The target is a STAS domain-containing protein from Leptospira.

Target sequence: MEISKEDYSVETEKNRGRIKISGTLRLLNVDEYDPIISAIETVLDNSGRGKAVIDIKNLDFLNSAGIASLSRFVAVYDKKNFRNVEIKGNKNRYWQIAFLENVKKLRSEIQTSLE

Starting nanobody, numbered sequentially along the chain: EVQLLESGGGEVQPGGSLRLSCAASGFTISSYQMSWYRQAPGKQREWVSTILGGGVRVYAESVKGRFTISRDNAKNTLYLQMSSLRAEDTAVYYCAASPPTPRIQLIENPDSVDYWGQGTLVTVKP

This is the structural model for those sequences.
Amino acid sequence: MEISKEDYSVETEKNRGRIKISGTLRLLNVDEYDPIISAIETVLDNSGRGKAVIDIKNLDFLNSAGIASLSRFVAVYDKKNFRNVEIKGNKNRYWQIAFLENVKKLRSEIQTSLE
Amino acid sequence: EVQLLESGGGEVQPGGSLRLSCAASGFTISSYQMSWYRQAPGKQREWVSTILGGGVRVYAESVKGRFTISRDNAKNTLYLQMSSLRAEDTAVYYCAASPPTPRIQLIENPDSVDYWGQGTLVTVKP
């Protein structure tokens, strides 16, 4: 499944429990992030006991509404043990370093990596 | 009266292209979640693509990179640009209108569809 608009794309890999978020996310309000959050939730729900990967390495920018939406999802999601979830970030994106540190404060068992 | 009228189907060689249109009347397509479905002979109707109210486009894995959904709100018309067509794309293609939903897993569900078109046949020769 691919979700896309002019400046961003979201790709899900059903057979591998992976979601890849790419481009620039500057959506005006939190409700506009709902399709992206739903795609993340669907991948996590369908991965069962297997590993799930959220790949943001090619996500160049995420505005405050996007950070709030993703952070809220991480804080409230309870259908899967987060020790089987990894978020892959880009070490050259300083906002991602801070974002992943904050995600670990919300769910300490979630795995993060920077490449 | 609500109507969805598909057009643009036909025969095409493998690797060819077609553009499907769906003219809507009786409602405003920008207020709906607009989709394309297809049904091959002897198979269940399957979801192909959806365009959401904000212009977000969603594609099935089988058509990603080959099909482009779009709409013209001024003409109240939905489009599907199909390219790199394959024999397995042979089907009747249906235009569909559903209430908006933020739940991506519900987008594929035909039970949520309020209005169906009559369908247009696309045949890709073997």
């Amino acid at each position: 499944m691919e979700i896309s608009k002019e400046d961003y794309s979201v790709e899900t890999e059903k057979n591998r429990g992976r979601i890849k978020i790419s481009g620039t996310l500057r959506l005006l309000n939190v409700d506009e992030y709902d399709p992206i959050i739903s795609a993340i939730e669907t991948v996590l729900d369908n991965s069962g006991r297997g590993k799930a990967v959220i790949d943001i390495k090619n996500l160049d920018f995420l505005n405050s509404a996007g950070i709030a939406s993703l952070s809220r999802f991480v804080a409230v999601y309870d259908k899967k043990n987060f020790r089987n979830v990894e978020i892959k970030g880009n070490k050259n994106r300083y906002w991602q370093i801070a974002f992943l540190e904050n995600v670990k404060k919300l769910r300490s068992e979630i795995q993060t990596s920077l490449e | 009266e609500v109507q969805l009228l598909e057009s643009g189907g036909g025969e095409v060689q493998p690797g060819g292209s077609l553009r499907l249109s769906c003219a809507a009347s009786g409602f405003t397509i920008s207020s709906y979640q607009m989709s394309w479905y297809r049904q091959a002979p002897g198979k269940q109707r399957e979801w192909v693509s959806t365009i959401l109210g904000g212009g977000v486009r969603v594609y099935a894995e089988s058509v990603k990179g080959r099909f482009t959904i779009s709409r013209d709100n001024a003409k109240n018309t939905l489009y599907l640009q199909m390219s790199s067509l394959r024999a397995e794309d042979t089907a009747v293609y249906y235009c569909a209108a559903s209430p908006p939903t933020p739940r991506i897993q519900l987008i594929e569900n035909p039970d949520s569809v309020d209005y169906w078109g009559q369908g247009t046949l696309v045949t890709v020769k073997p």

All structures and binding effects described here were computed, and none should be taken as an experimental finding.

The first variant was Gly54Trp + Arg103Ser. The binder's Gly54, in CDR2, made a backbone hydrogen bond to the target's Lys5, while Arg103, in CDR3, only grazed the target's Ser38. Incorporating the pair was predicted to reduce affinity sharply, and the starting design remained the parent. The variant could not be placed on the target with confidence, so its contacts were unknown. Glycine fits tight spaces and adopts backbone angles that other residues resist, which made the bulky tryptophan a plausible cause, although the two mutations were not separated.

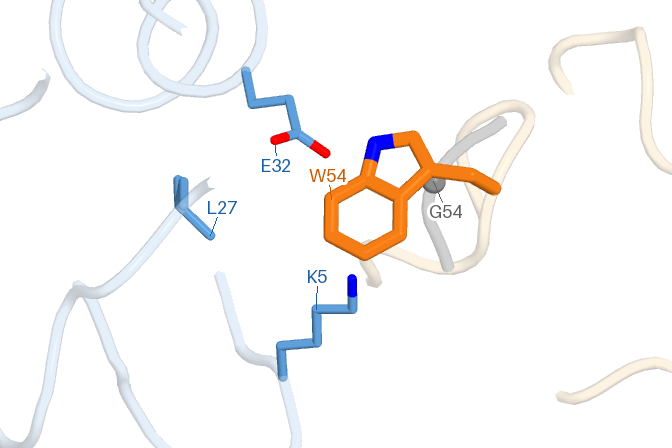
Gly54Trp laid onto the parent's pose, with the old side chain in gray, the new one in orange, and the target's Lys5, Leu27 and Glu32 in blue. Each close-up shows one of several predicted models, with close polar atoms joined by dashes; the text counts only contacts that most of the models share.

Arg57Lys changed a CDR2 residue whose backbone was hydrogen-bonded to the backbone of the target's Ser4. This variant was predicted to bind the target worse, and it was dropped. No reliable binding geometry emerged for it. Since lysine kept the positive charge, charge alone seemed insufficient here. Arginine's longer reach or its flat guanidinium group may have mattered, though the parent's backbone contact did not show how.

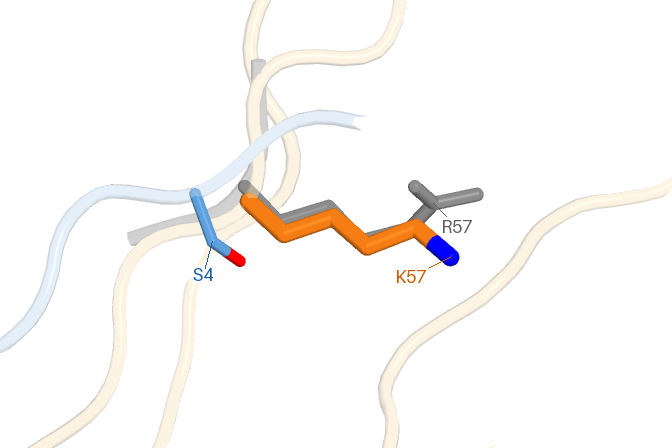
Arg57Lys beside the target's Ser4.

Gly54Leu + Val56Leu altered the glycine that bonded to the target's Lys5, along with a CDR2 valine in light contact with the target's Ile3, Ser4, Lys5 and Tyr8. With these mutations, the binder was predicted to hold the target far less firmly, and the parent was retained. The modelled complex was too uncertain to read for contacts. A second large residue at position 54 had now accompanied a large loss, consistent with a loop that needed glycine, but the extra bulk at position 56 could also have contributed.

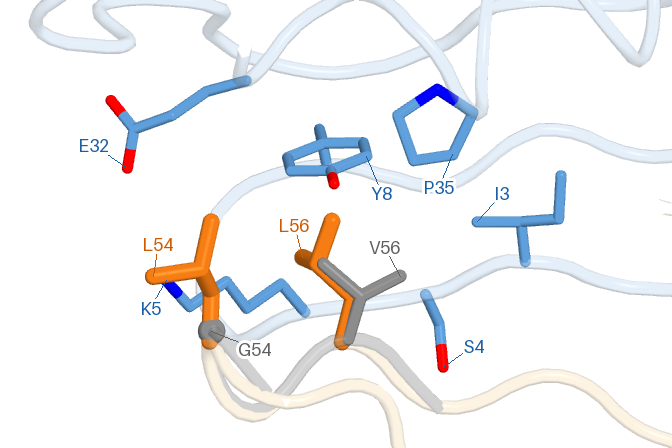
Gly54Leu + Val56Leu laid onto the parent's pose, with the target's Ile3, Ser4, Lys5, Tyr8, Glu32 and Pro35.

Tyr59Thr replaced a CDR2 aromatic residue that paired, backbone to backbone, with the target's Glu2. For this variant, the predicted affinity improved greatly, and it became the parent. Thr59 made the same backbone hydrogen bond, so no new contact accounted for the gain. The target's Glu2 lay in a strand, and the backbone bonds from binder positions 57 and 59 resembled the pairing at the edge of a β-sheet. Threonine is small, β-branched and comfortable in strands, so it may have supported that pairing without a large ring to accommodate.

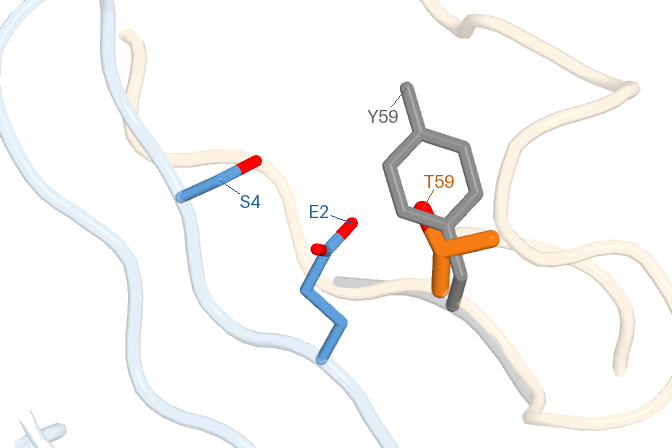
Tyr59Thr with the target's Glu2 and Ser4.

Thr59Tyr + Gln105Ser returned tyrosine to the position paired with the target's Glu2 and shortened a CDR3 glutamine that hydrogen-bonded to Ser38 and Thr42 on a target helix. In this variant, the modelled interaction was greatly weakened, and neither mutation was kept. Tyr59 preserved the backbone bond, but Ser105 merely brushed Thr42, and the binder's framework residue Glu61 lost its hydrogen bond to the backbone of the target's Met1. Serine was probably too short to bridge to the helix. Its share of the loss was unclear, however, because undoing Tyr59Thr could have been enough by itself.

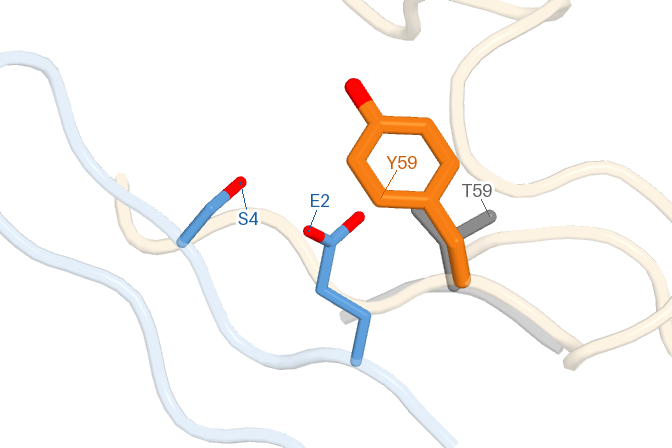
Thr59Tyr with the target's Glu2 and Ser4.

Gly55Tyr + Val58Ile lay wholly within CDR2. Gly55 had made only glancing contact with the target's Ser4 and Lys5, whereas Val58 rested against the target's Met1 and Ile3. Incorporating both was predicted to reduce affinity severely, so the Thr59 parent stayed. The variant had no dependable placement on the target. Tyrosine might have distorted a glycine-rich turn, or isoleucine might have overfilled a hydrophobic contact, and this result alone could not distinguish the two.

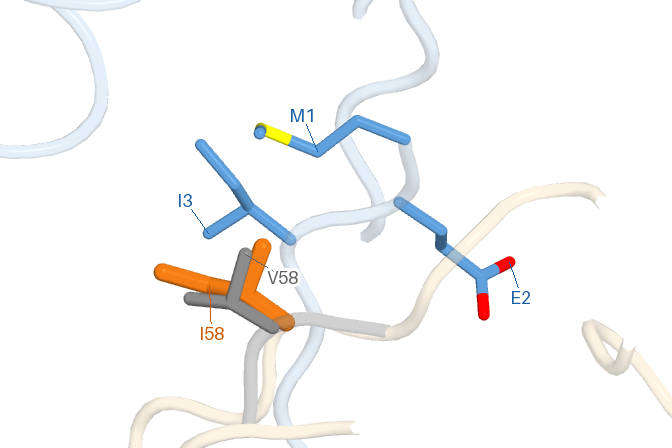
Val58Ile laid onto the parent's pose, with the target's Met1, Glu2 and Ile3.

Arg103Gln + Ile104Gln changed neighbouring residues in CDR3. Arg103 skimmed the target's Ser38, while Ile104 nestled among the target's Met1, Ile3, Ser38 and Ala39 and made a backbone hydrogen bond to Ser38. The variant was dropped, with far worse predicted binding. Its position on the target was unresolved. In the parent, Ile104 occupied a largely nonpolar spot between strand and helix, and burying a polar amide there would probably be costly, although an effect of Arg103Gln could not be excluded.

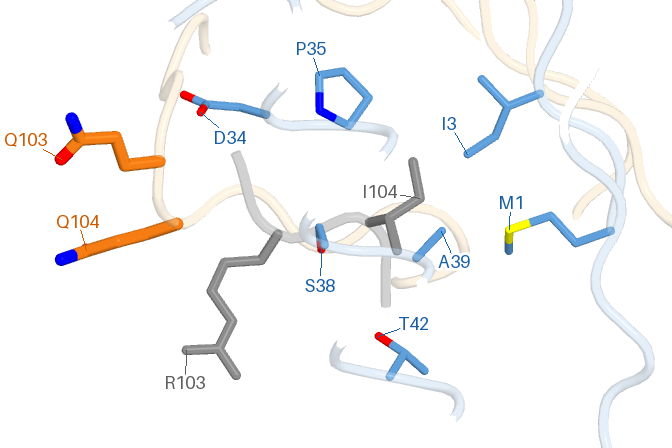
Arg103Gln + Ile104Gln laid onto the parent's pose, with the target's Met1, Ile3, Asp34, Pro35, Ser38, Ala39 and Thr42.

Val58Ile + Arg103Lys revisited the valine lying against the target's Met1 and Ile3 and the arginine at the fringe of its Ser38. With this pair, the binder was expected to hold the target about as firmly as before, and the parent was unchanged. Ile58 kept the same packing partners, and Lys103 lightly touched the target's Ser38 and Glu41. Both substitutions preserved the character of the side chain, which probably explained the tolerance. In hindsight, Gly55Tyr became the likelier cause of the loss in Gly55Tyr + Val58Ile.

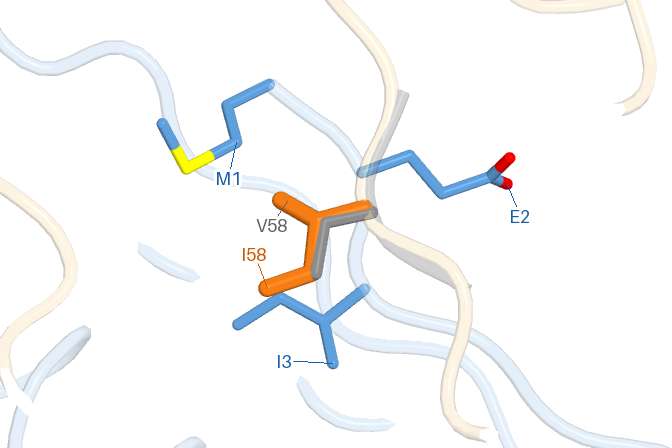
Val58Ile with the target's Met1, Glu2 and Ile3.

Gly54His + Ile104His replaced both the glycine bonded to the target's Lys5 and the isoleucine seated between the target's strand and helix. For this variant, the computed affinity declined steeply, and it was set aside. His54 retained the backbone bond to Lys5, but His104 made no persistent contact with the target, and the binder's Gln105 lost its hydrogen bond to Thr42. The visible damage was thus in CDR3, suggesting that a flat, polar ring fitted poorly in place of isoleucine. A separate cost at position 54 remained possible.

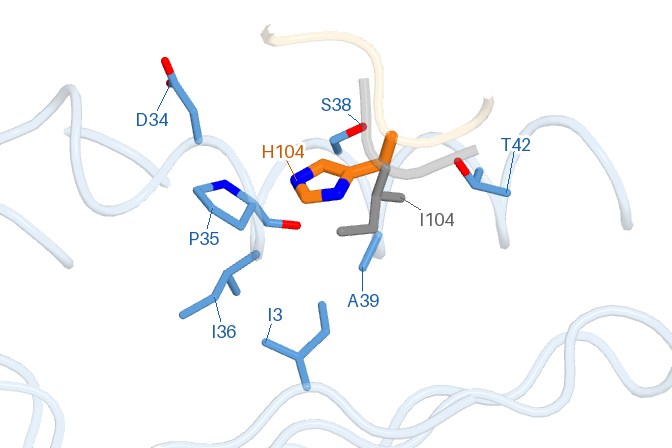
Ile104His with the target's Ile3, Asp34, Pro35, Ile36, Ser38, Ala39 and Thr42.

Ile104Ser changed only the residue that packed against the target's Met1, Ile3, Ser38 and Ala39. In this variant, the predicted interaction was much weakened, and the parent kept its isoleucine. Ser104 just grazed Met1, Ser38 and Ala39, and both the Ile3 contact and the backbone bond to Ser38 were gone. This single mutation isolated the importance of position 104. Together with the glutamine and histidine variants, it suggested that the site needed nonpolar bulk, which may also have held the loop's backbone in place for hydrogen bonding.

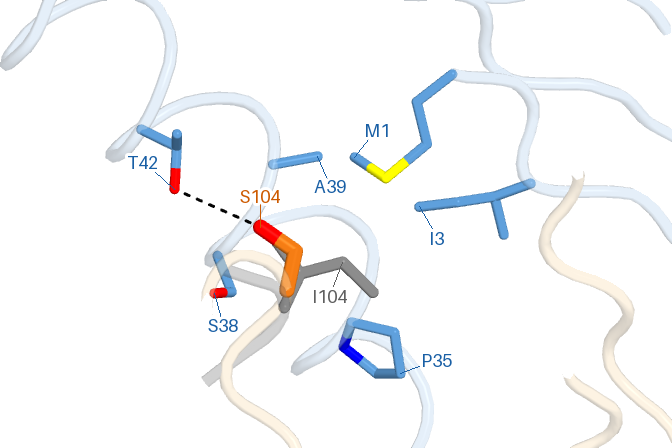
Ile104Ser with the target's Met1, Ile3, Pro35, Ser38, Ala39 and Thr42.

Thr59Asn + Gln105Thr altered the threonine paired with the target's Glu2 and the glutamine bonded to its Ser38 and Thr42. Incorporating these mutations was predicted to reduce affinity, and they were not carried forward. Asn59 maintained the backbone bond, while Thr105 leaned against Thr42 without making glutamine's hydrogen bonds. Either asparagine's weaker preference for strands or the loss of those polar contacts could have been responsible.

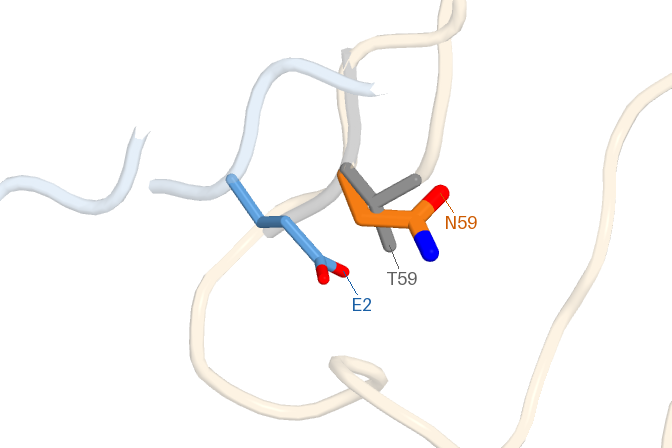
Thr59Asn beside the target's Glu2.

Arg57Phe put an aromatic ring on the residue whose backbone paired with the target's Ser4. The variant was predicted to bind far worse and was dropped. Phe57 still made the backbone hydrogen bond, so the contacts did not explain the loss. One possibility was electrostatic: the target's N-terminal region is rich in acidic residues and may have favored a positive side chain nearby. That would fit the smaller loss seen earlier with lysine, provided that arginine's shape also counted.

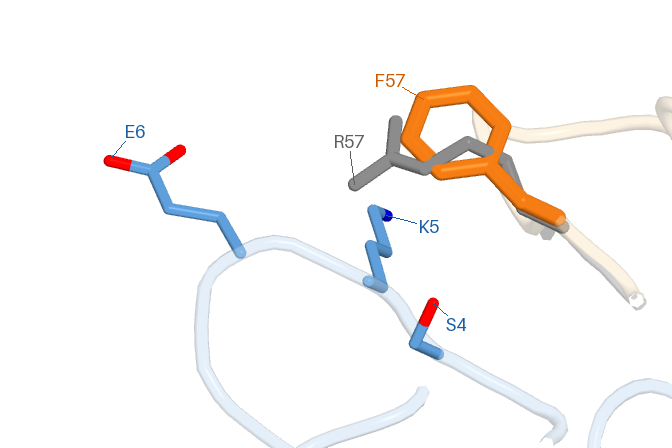
Arg57Phe with the target's Ser4, Lys5 and Glu6.

Arg57Glu + Gln105Thr reversed the charge opposite the target's Ser4 and again replaced the glutamine that reached its Ser38 and Thr42. With these mutations, the modelled binder held the target much less firmly, and the parent stood. No trustworthy arrangement of the complex was obtained. Gln105Thr had accompanied a smaller loss when paired with Thr59Asn, so glutamate at position 57 probably added a penalty, perhaps through repulsion from the acidic target surface.

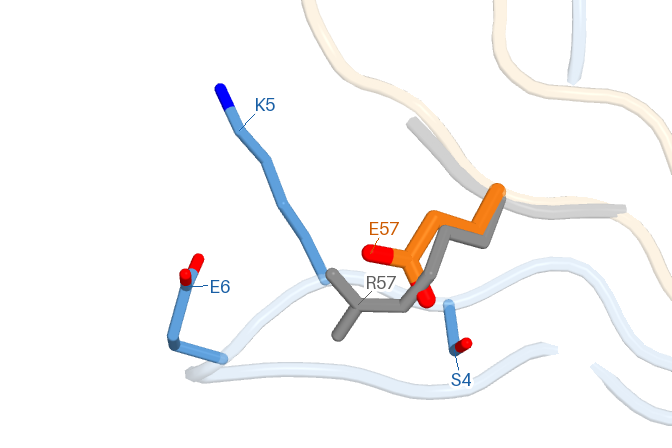
Arg57Glu laid onto the parent's pose, with the target's Ser4, Lys5 and Glu6.

Arg103Tyr + Glu108Gln removed two opposite charges from CDR3. Arg103 had been in marginal contact with the target's Ser38, and Glu108 had lain against the target's Met1. For this variant, the predicted affinity improved, and it became the parent, with Thr59 retained. Tyr103 only brushed Ser38, and Gln108 only brushed Met1. Elsewhere, the binder's Gln105 lost its hydrogen bond to Thr42, and its Glu61 came close to the like-charged Glu13 of the target. None of these changes explained a gain. The pair may have altered the loop's preferred shape, but neither mutation could be credited alone.

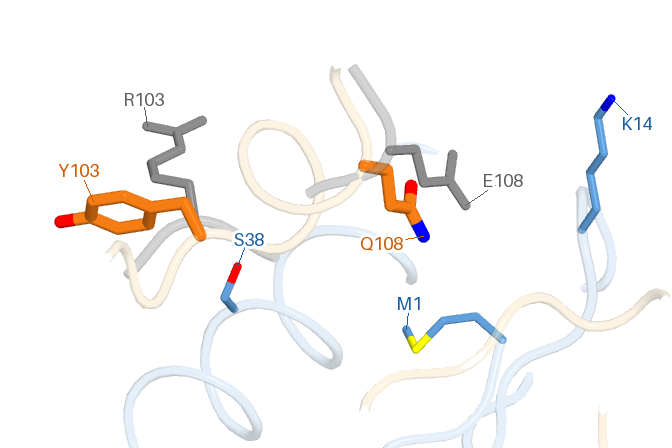
Arg103Tyr + Glu108Gln with the target's Met1, Lys14 and Ser38.

Ile29Phe + Asp114Leu changed one residue in CDR1 and one in CDR3, neither of which had any lasting contact with the target. In this variant, the computed interaction was strengthened, and both mutations were kept. Phe29 and Leu114 likewise made no stable contact, so any benefit was presumably indirect. Better packing within the nanobody might have steadied its binding loops, although the contacts offered no evidence for this and the two effects were not separated.

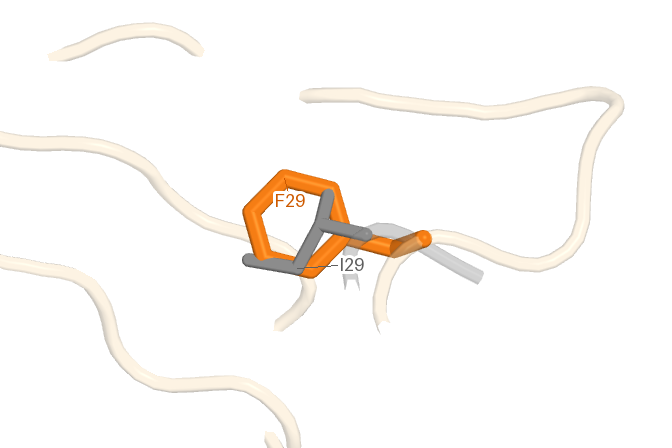
Ile29Phe, with no target residue near enough to be drawn.

The best design overall therefore carried Ile29Phe + Tyr59Thr + Arg103Tyr + Glu108Gln + Asp114Leu. It was predicted to bind far better than the starting nanobody, and its interface was modelled with confidence.

Final sequence: EVQLLESGGGEVQPGGSLRLSCAASGFTFSSYQMSWYRQAPGKQREWVSTILGGGVRVTAESVKGRFTISRDNAKNTLYLQMSSLRAEDTAVYYCAASPPTPYIQLIQNPDSVLYWGQGTLVTVKP

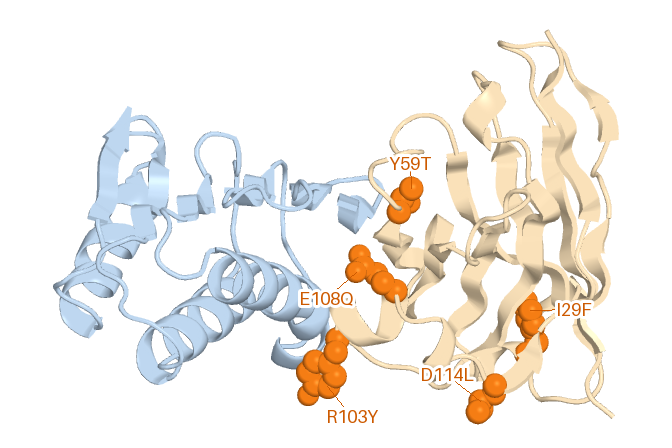
The whole final complex, with the target in pale blue, the binder in pale orange, and the side chains that differ from the start as orange spheres.

Taken together, the predictions favored a binder that paired its CDR2 backbone with the target's N-terminal strand, joining binder positions 57 and 59 to the target's Ser4 and Glu2. Side chains mattered even at these backbone contacts: arginine was the best residue tried at 57, and threonine the best at 59. Glycine was favored at 54, where the backbone bonded to the target's Lys5, and at 55, though both were changed only alongside other mutations. Position 58 suited a branched hydrophobic residue, valine or isoleucine, against the target's Met1 and Ile3. Framework residues, which were never varied, completed this side of the interface. Trp47 packed against the target's Met1, Glu61 bonded to the backbone of that methionine, and Lys64 lay against the target's Glu2 while forming a salt bridge with its Glu11.

On the helical side, the predictions favored the nonpolar bulk of Ile104, spanning the target's Met1, Ile3, Ser38 and Ala39. Nearby, the binder's Leu52 rested on the target's Pro35, and its Pro102 on Asp34 and Pro35. Glutamine remained the safest choice at binder position 105, although its bond to Thr42 appeared dispensable, while position 103 accepted lysine or tyrosine. Tyr103 with Gln108, and Phe29 with Leu114, were favored as pairs for reasons the contacts did not reveal. The changes to avoid, by these predictions, were bulky residues in place of the CDR2 glycines, replacement of Arg57, tyrosine at 59, and small or polar residues at 104.